# Reading the interface of a calmodulin-B minibinder

The starting design is a helical minibinder of 77 residues that rests its second and third helices against calmodulin-B, a calcium-sensing protein. Every structure and binding effect described here comes from computation, with nothing measured.

Target sequence: MADQLTEEQIAEFKEAFSLFDKDGDGTITTKELGTVMRSLGQNPTEAELQDMINEVDADGNGTIDFPEFLTMMARKMKETDSEEEIREAFRVFDKDGNGFISAAELRHVMTNLGEKLTDEEVDEMIREADIDGDGQVNYEEFVTMMTCK

Starting binder sequence: ETVAETLEKIKEKLEKGGLTELEIMKILAKTLVLHVRYRRAMRRGPYPEGEEPITEEQYILIKEYFDMAAKQLRELQ

Co-folded model of the target and the binder:
């Protein structure tokens, strides 16, 4: 997880962490986590913050050391990178470049890529991603489908 | 071809590197099909007659390989 970060990213994260490590003991409080992340240009929700805290603060002591912080940031950055990569992949399927994937477009692209899908299979793929029910898959729907568990 | 054999072939291609844009796009297409099949089965099960079930372990790989292929595609762009 932590091996996904560049040296420049690690240095930036350490600088931000150090500003909140007031007594120099190598830790920040869980209450400070959101503030540190926002100083790095992130905008986590309260639910995201709680999930991150639950994952690294197993002993419940209310503090986060820098290795734990790096692990949290590496995971967050990997999730963000995955979304960006999925958005790039969306362009493969949106051949017309209109911001939507229709059933006809999906069939055409998938056939050209060696996946011969029945009409029912194409409709299933659209239905799986089509949250708003308009019969097409937009950018955000595609990302949501690919990132949900 | 089984899902396991398909995933092993995809893994080998991604690890070898040097993939063309078209080869990467084919991987994206295959992993997307497998991704949708898993999600449909989780929502609606069972798998249609003749479709091999996809395990949770395989689903994790499917998502990982999709991300790896998308990353390589971005690097070519």

Binder helix 2 lays Met25, Leu28, Ala29, Leu32 and Val36 along a nonpolar target surface that includes Ala89, Val92, Phe93, Met110, Leu113, Met125 and Met145. From helix 3, Phe66 meets target Ala89, Phe142 and Met146. Target glutamates ring this area, and several pair with binder lysines and arginines.

Each candidate is compared with the reference, meaning the best design up to that point. All changes are in the binder, and any residue numbered above 77 belongs to the target.

## The middle and end of helix 2

Problem: Is the combination of valine 33 to isoleucine, arginine 43 to glutamine and arginine 44 to proline a predicted upgrade?

Solution: No, it is a large predicted downgrade. In the reference, Val33 touches target Glu115, Arg43 forms a salt bridge with Glu128, and Arg44 sits near the like-charged Arg127. The candidate has no reliable modelled placement. Glutamine gives up a charge and proline tends to disrupt helices, but no single change can be blamed.

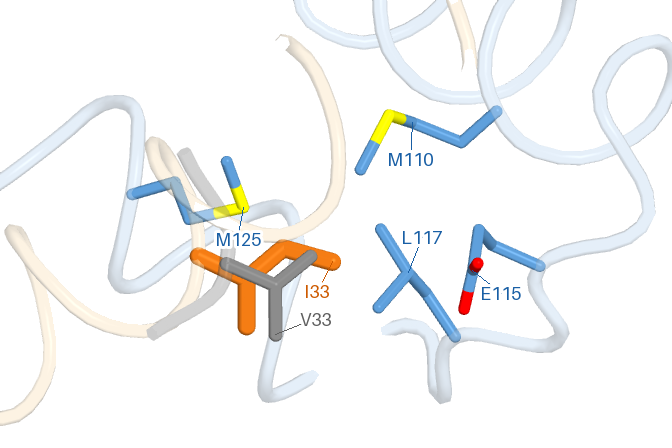
Valine 33 to isoleucine near target Met110, Glu115, Leu117 and Met125, with the old side chain gray, the new one orange and target residues blue. Each close-up shows one of several predicted models, with close polar atoms joined by dashes; the discussion ignores those that don't recur across predictions.

Problem: Where does the leucine 32 to asparagine candidate land relative to the reference?

Solution: Below it in predicted binding. Leu32 nestles against target Phe93 and Met125, whereas the asparagine version cannot be positioned with confidence. A polar amide probably pays to shed its water here and finds no hydrogen-bond partner in return.

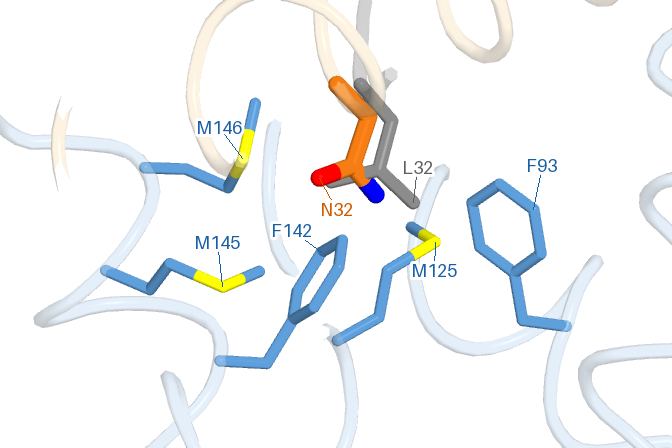
Leucine 32 to asparagine, with target Phe93, Met125, Phe142, Met145 and Met146.

Problem: Would the valine 36 to aspartate candidate bind better or worse than the reference?

Solution: Far worse, by prediction. Val36 lies against target Met125, Glu128 and Met145. The new complex is too uncertain to read, but a negative charge between methionines and beside a glutamate is likely to be both poorly solvated and repelled.

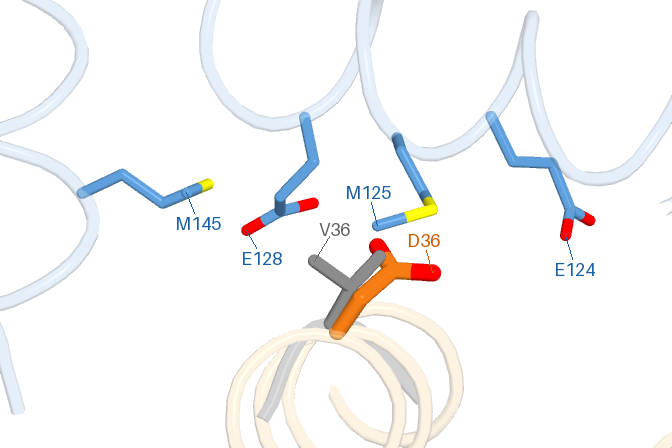
Valine 36 to aspartate, laid onto the earlier design's pose, with target Glu124, Met125, Glu128 and Met145.

## The acidic rim

Problem: Would you expect aspartate 67 to phenylalanine to loosen the binder's hold?

Solution: No, it is predicted to tighten it. Asp67, on helix 3, hydrogen-bonds to target Ser82 but sits close to the negative Glu85. Phenylalanine instead reaches Ile86 and Met146. Removing the repulsion and adding nonpolar contact apparently outweigh the lost hydrogen bond. The reference now carries Phe67.

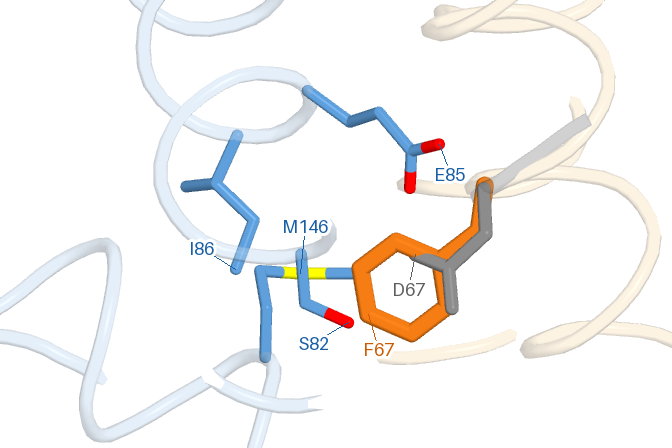
Aspartate 67 to phenylalanine, with target Ser82, Glu85, Ile86 and Met146.

Problem: Give a verdict on lysine 30 to glutamate with arginine 40 to proline: tighter, looser or the same?

Solution: Much looser, as modelled. In the reference, Lys30 pairs with target Glu115 and Arg40 with Glu124. No dependable arrangement emerges for the candidate. Either the charge reversal facing Glu115 or the proline inside helix 2 could be responsible, and both may be.

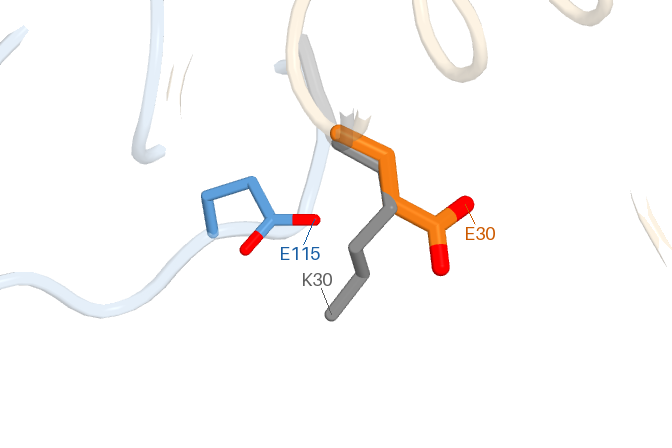
Lysine 30 to glutamate, with target Glu115.

Problem: Is the predicted effect of arginine 74 to lysine on affinity enhancing, neutral or detrimental?

Solution: Neutral. Arg74 forms a salt bridge with target Glu84 and leans on Glu88, and lysine does the same. Either positive side chain seems to serve, and the reference keeps arginine.

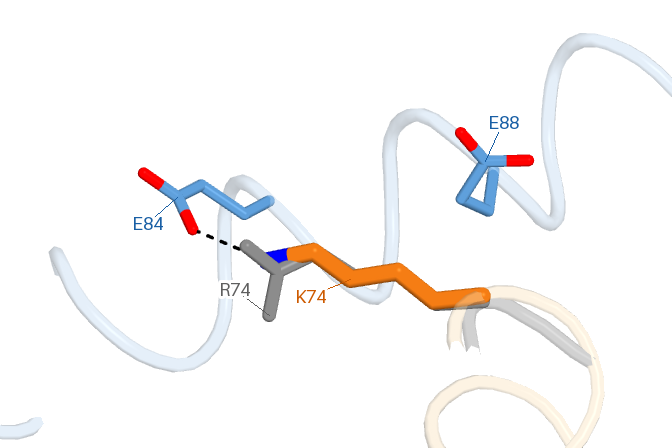
Arginine 74 to lysine, with target Glu84 and Glu88.

Problem: Is valine 33 to glutamate a predicted upgrade?

Solution: No, a predicted downgrade. Val33 touches target Glu115 and Met125. Glutamate reaches Leu117 but brings its charge close to Glu115 and Glu121. Elsewhere, binder Arg43 gains a salt bridge with Glu124, and Val36 loses touch with Glu128. Repulsion from the acidic rim is the likeliest cost.

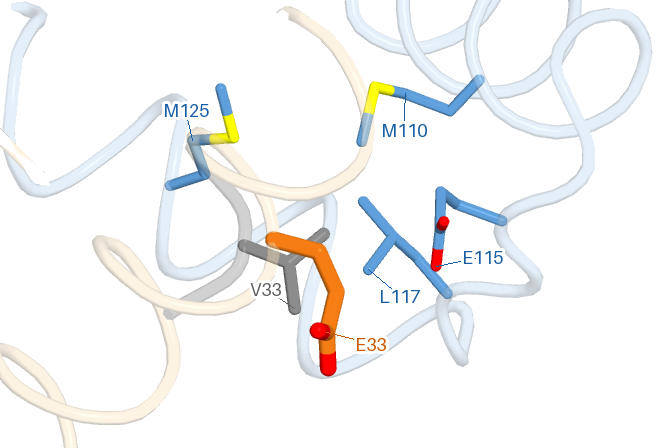
Valine 33 to glutamate, with target Met110, Glu115, Leu117 and Met125.

## The nonpolar face and its borders

Problem: Where does a candidate with lysine 26 to arginine and alanine 29 to leucine land relative to the reference?

Solution: Far below it in predicted binding. Lys26 rests on target Leu113, and Ala29 fits against Met110 and Leu113. The candidate's placement is unresolved. Leucine may overfill a spot that suits alanine, though its effect cannot be separated from the arginine's.

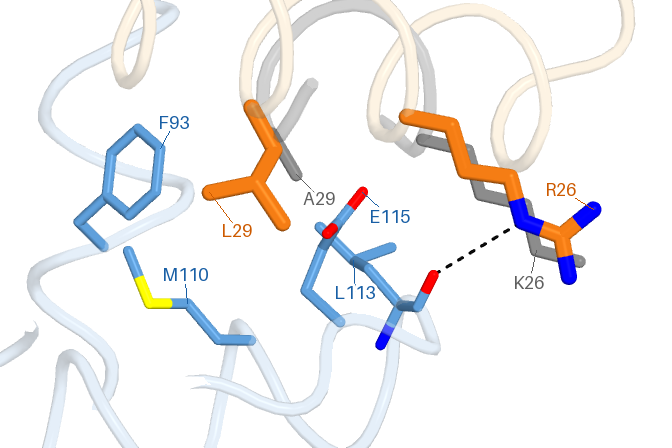
Alanine 29 to leucine and lysine 26 to arginine, with target Phe93, Met110, Leu113 and Glu115.

Problem: Would the arginine 44 to serine candidate bind better or worse than the reference?

Solution: Neither; the prediction is about the same. Serine removes the positive charge near target Arg127 and makes no lasting contact itself, while binder Val36 slips away from Glu128. That repulsion at the edge of the site seems to cost little, and Arg44 stays for now.

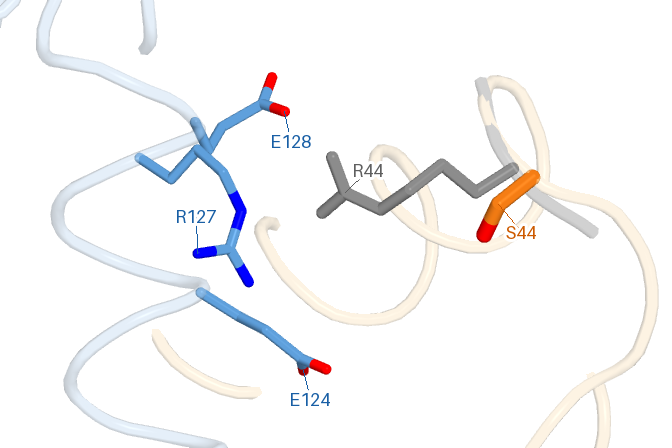
Arginine 44 to serine, with target Glu124, Arg127 and Glu128.

Problem: Would you expect phenylalanine 66 to histidine to loosen the binder's hold?

Solution: Yes, the modelled hold loosens. Phe66 spans target Ala89, Phe142 and Met146, but histidine retains only Met146. Binder Leu32 picks up Met146 and Phe67 picks up Ser82, while Leu73 loses Glu88. The smaller, more polar ring probably fills this nonpolar pocket less well.

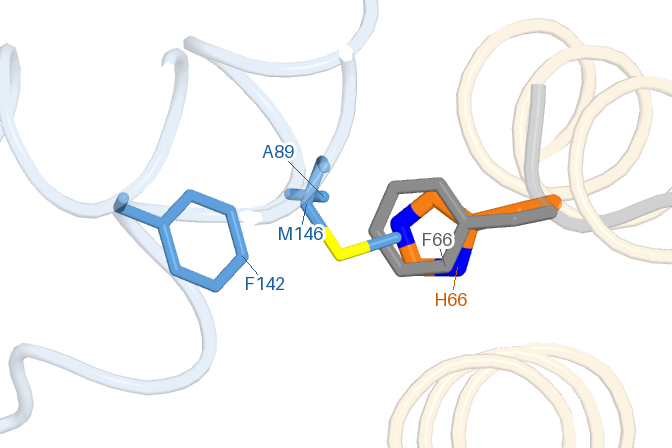
Phenylalanine 66 to histidine, with target Ala89, Phe142 and Met146.

Problem: Give a verdict on lysine 30 to asparagine, valine 33 to alanine and tyrosine 59 to phenylalanine together: tighter, looser or the same?

Solution: Looser, by prediction. Asn30 keeps a hydrogen bond to target Glu115 in place of the salt bridge. Ala33 still touches Glu115 but falls short of Met125, and Phe59 loses the tyrosine's faint contact with Cys148. These losses plausibly add up, though their shares are unknown.

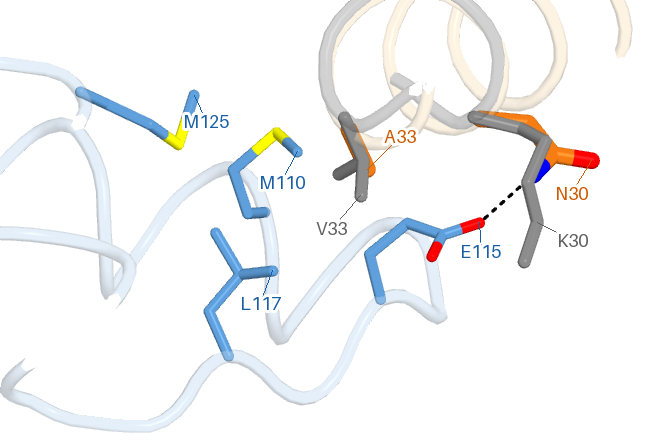
Valine 33 to alanine and lysine 30 to asparagine, with target Met110, Glu115, Leu117 and Met125.

## The periphery

Problem: Is the predicted effect of leucine 22 to asparagine on affinity enhancing, neutral or detrimental?

Solution: Neutral. Early in helix 2, both side chains only graze target Leu113. The same substitution is costly at position 32, which suggests that nonpolar character matters most where a residue presses into the target. The reference keeps Leu22.

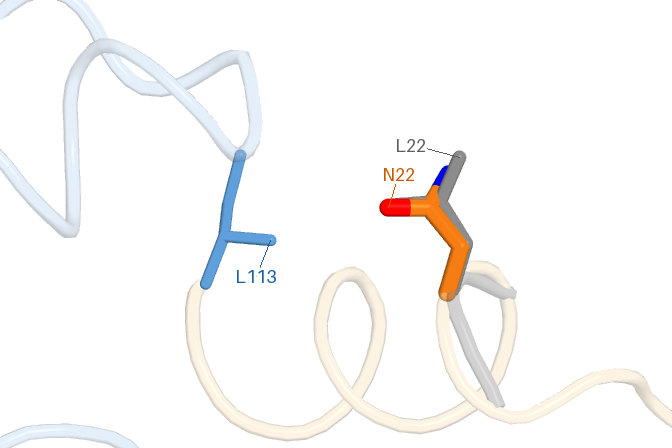
Leucine 22 to asparagine, with target Leu113.

Problem: Is glutamine 77 to arginine a predicted upgrade?

Solution: No, more of a sidegrade in the modelling. The terminal Gln77 brushes target Glu88 and Arg91, and arginine forms a salt bridge with Glu88. An ion pair at an exposed, mobile chain end may be worth little, and the change is not kept.

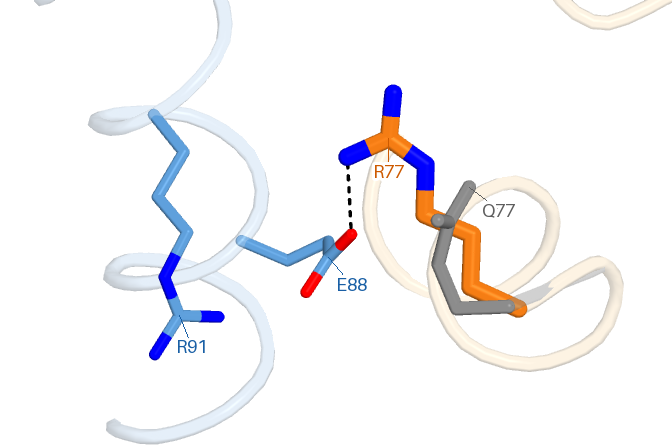
Glutamine 77 to arginine, with target Glu88 and Arg91.

Problem: Where does the proline 48 to lysine candidate land relative to the reference?

Solution: Above it in predicted binding. Pro48, in the loop between helices 2 and 3, has no consistent target contact. Lysine forms salt bridges with target Glu120 and Glu124. Binder Val36 also gains contact with Met145, Arg39 hydrogen-bonds to that residue's backbone, and Glu51 is no longer close to Glu121. Positive charge seems to suit this acidic patch, although a reshaped loop may contribute. Lys48 joins Phe67 in the reference.

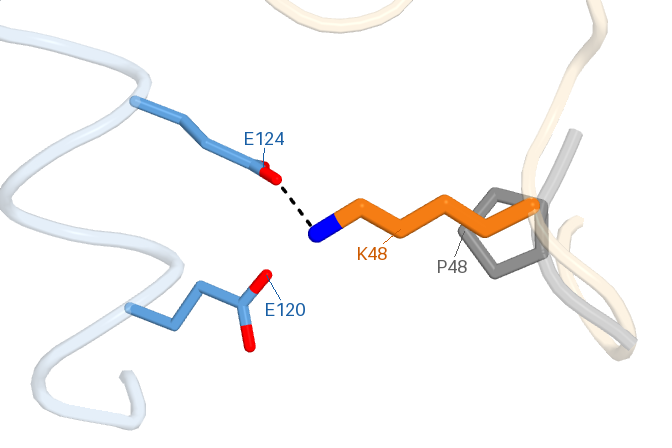
Proline 48 to lysine, with target Glu120 and Glu124.

## Helices 2 and 3 across the site

Problem: Would a candidate with methionine 25 to glutamine and valine 36 to histidine bind better or worse than the reference?

Solution: Better, according to the prediction. Gln25 keeps the methionine's contacts with target Val92 and Leu113. His36 gives up Met145, stays against Met125 and Glu128, reaches Glu124 and hydrogen-bonds to Glu128.

Nearby, binder Leu32 gains Met110, and Lys63 bonds to the backbone of Cys148. His35 and Arg39 lose their hydrogen bonds to the Met145 backbone, with His35 now resting against that residue and Arg39 leaving it. Histidine plausibly suits a border between nonpolar and acidic surface, where aspartate does not, but neither change is tested alone. Both enter the reference.

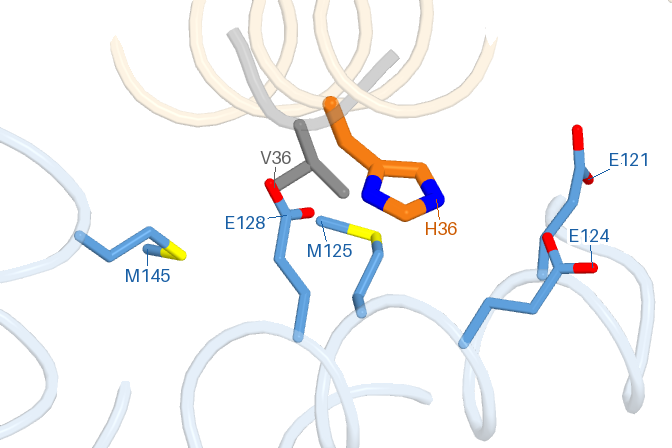
Valine 36 to histidine, with target Glu121, Glu124, Met125, Glu128 and Met145.

Problem: Would you expect phenylalanine 66 to methionine, lysine 71 to histidine and leucine 73 to histidine together to loosen the binder's hold?

Solution: Yes, a looser hold is predicted. Met66 trades target Ala89, Phe142 and Met146 for Ile86 and Phe90. His71 stays against Glu85 and adds a hydrogen bond to it, while His73 touches Ala89 where leucine touched Glu88.

Binder Leu28, Leu32 and Phe67 gain contacts, but Arg74 leaves Glu84 and Glu88, and Arg39 loses its bond to the Lys149 backbone. Helix 3 appears to sit differently. The result fits a preference for Phe66 without isolating it.

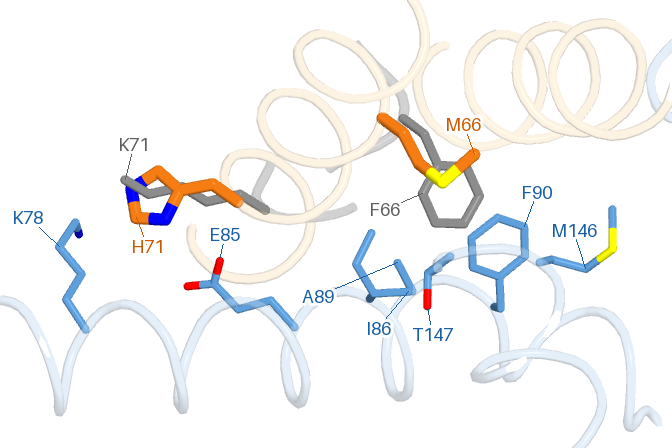
Phenylalanine 66 to methionine and lysine 71 to histidine, with target Lys78, Glu85, Ile86, Ala89, Phe90, Met146 and Thr147.

Problem: Give a verdict on leucine 28 to isoleucine, arginine 44 to glutamine and phenylalanine 67 to methionine together: tighter, looser or the same?

Solution: Tighter, as computed. Ile28 keeps target Ala89 and adds Phe93. Gln44 removes the like charge near Arg127 and makes no steady contact. Met67 lies along Ser82, Glu85 and Ile86, where phenylalanine at this stage touches only Ile86. Binder Leu32 exchanges Met125 for Met146, and Lys63 loses its bond to Cys148.

Since serine at 44 makes little difference, a closer fit at 28 or 67 is the likelier explanation, though this is unproven. All three changes pass into the reference.

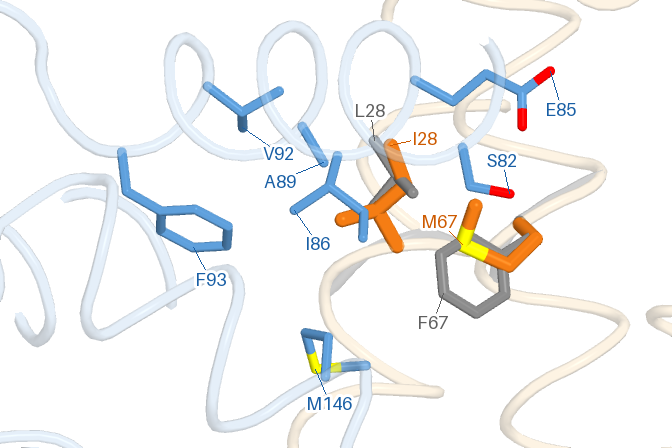
Phenylalanine 67 to methionine and leucine 28 to isoleucine, with target Ser82, Glu85, Ile86, Ala89, Val92, Phe93 and Met146.

Problem: In this reference, is the predicted effect of arginine 74 to lysine on affinity enhancing, neutral or detrimental?

Solution: Neutral again. Arg74 now rests on target Glu84 and Glu88 without a salt bridge. Lysine keeps both contacts, forms a bridge with Glu84 and touches Glu85, which binder Met67 relinquishes. The gain and loss may offset each other, and arginine remains.

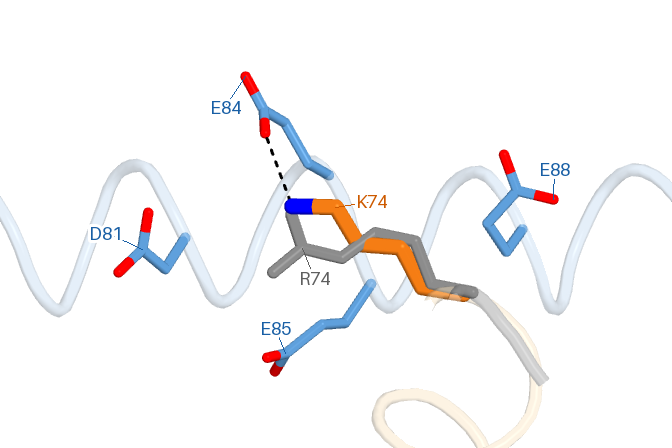
Arginine 74 to lysine, with target Asp81, Glu84, Glu85 and Glu88.

Problem: Is the combination of lysine 26 to tryptophan, isoleucine 28 to phenylalanine and histidine 36 to isoleucine a predicted upgrade?

Solution: No, it is a large predicted downgrade. Trp26 only skims target Leu113, on which lysine rests. Phe28 adds Val92 to Ala89 and Phe93. Ile36 touches Met125, Glu128 and Met145, but loses Glu124 and the hydrogen bond to Glu128.

Binder Leu32 regains Met125 while losing Met110 and Met146, and Val33 also loses Met110. Arg39 gains Met145, and Arg43 pairs with Glu128. Added bulk may unseat helix 2, but these mixed contacts do not fully explain so large a drop.

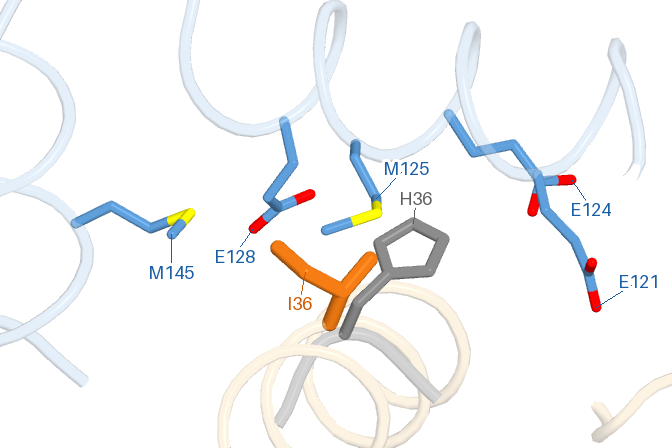
Histidine 36 to isoleucine, with target Glu121, Glu124, Met125, Glu128 and Met145.

## What this target wants

The best design overall is the one formed by leucine 28 to isoleucine, arginine 44 to glutamine and phenylalanine 67 to methionine. It also carries Gln25, His36 and Lys48. Its interface is modelled with confidence, and it is predicted to bind far better than the start.

Best binder sequence: ETVAETLEKIKEKLEKGGLTELEIQKIIAKTLVLHHRYRRAMRQGPYKEGEEPITEEQYILIKEYFMMAAKQLRELQ

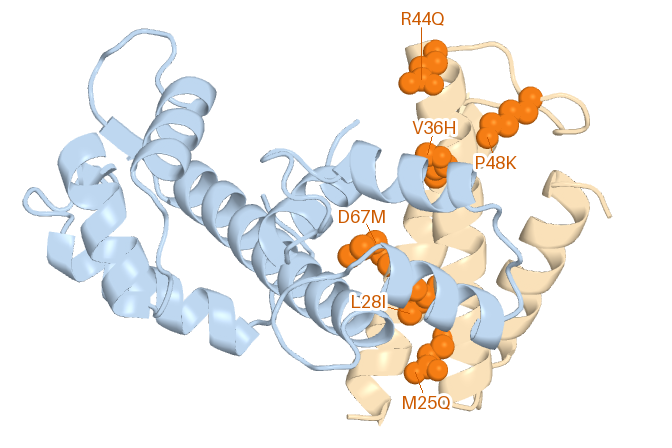
The whole final complex, with the target pale blue, the binder pale orange and side chains that differ from the start as orange spheres.

The predictions favor a nonpolar core, with binder Leu32 against target Phe93 and the nearby methionines, and Phe66 against Ala89, Phe142 and Met146. Position 67 does better with a nonpolar side chain reaching Ile86 than with aspartate. Ile28, the small Ala29 and Val33 complete the fit, though the support for the first two comes only from combined changes.

Around that core, the predictions favor partners for the target's glutamates: binder Lys48 near Glu124, and probably Lys30 at Glu115 and His36 at Glu128. Arg39 also pairs with Glu128 but is never varied. Positions 22, 44, 74 and 77 tolerate the single substitutions tried, so a new salt bridge at the edge does not guarantee a gain.

The predictions argue against negative charge at binder positions 33, 36 and 67, and against more polar replacements at 32 and 66. With less certainty, they also argue against acid at 30, proline within helix 2 and extra bulk at 26, 28 and 29.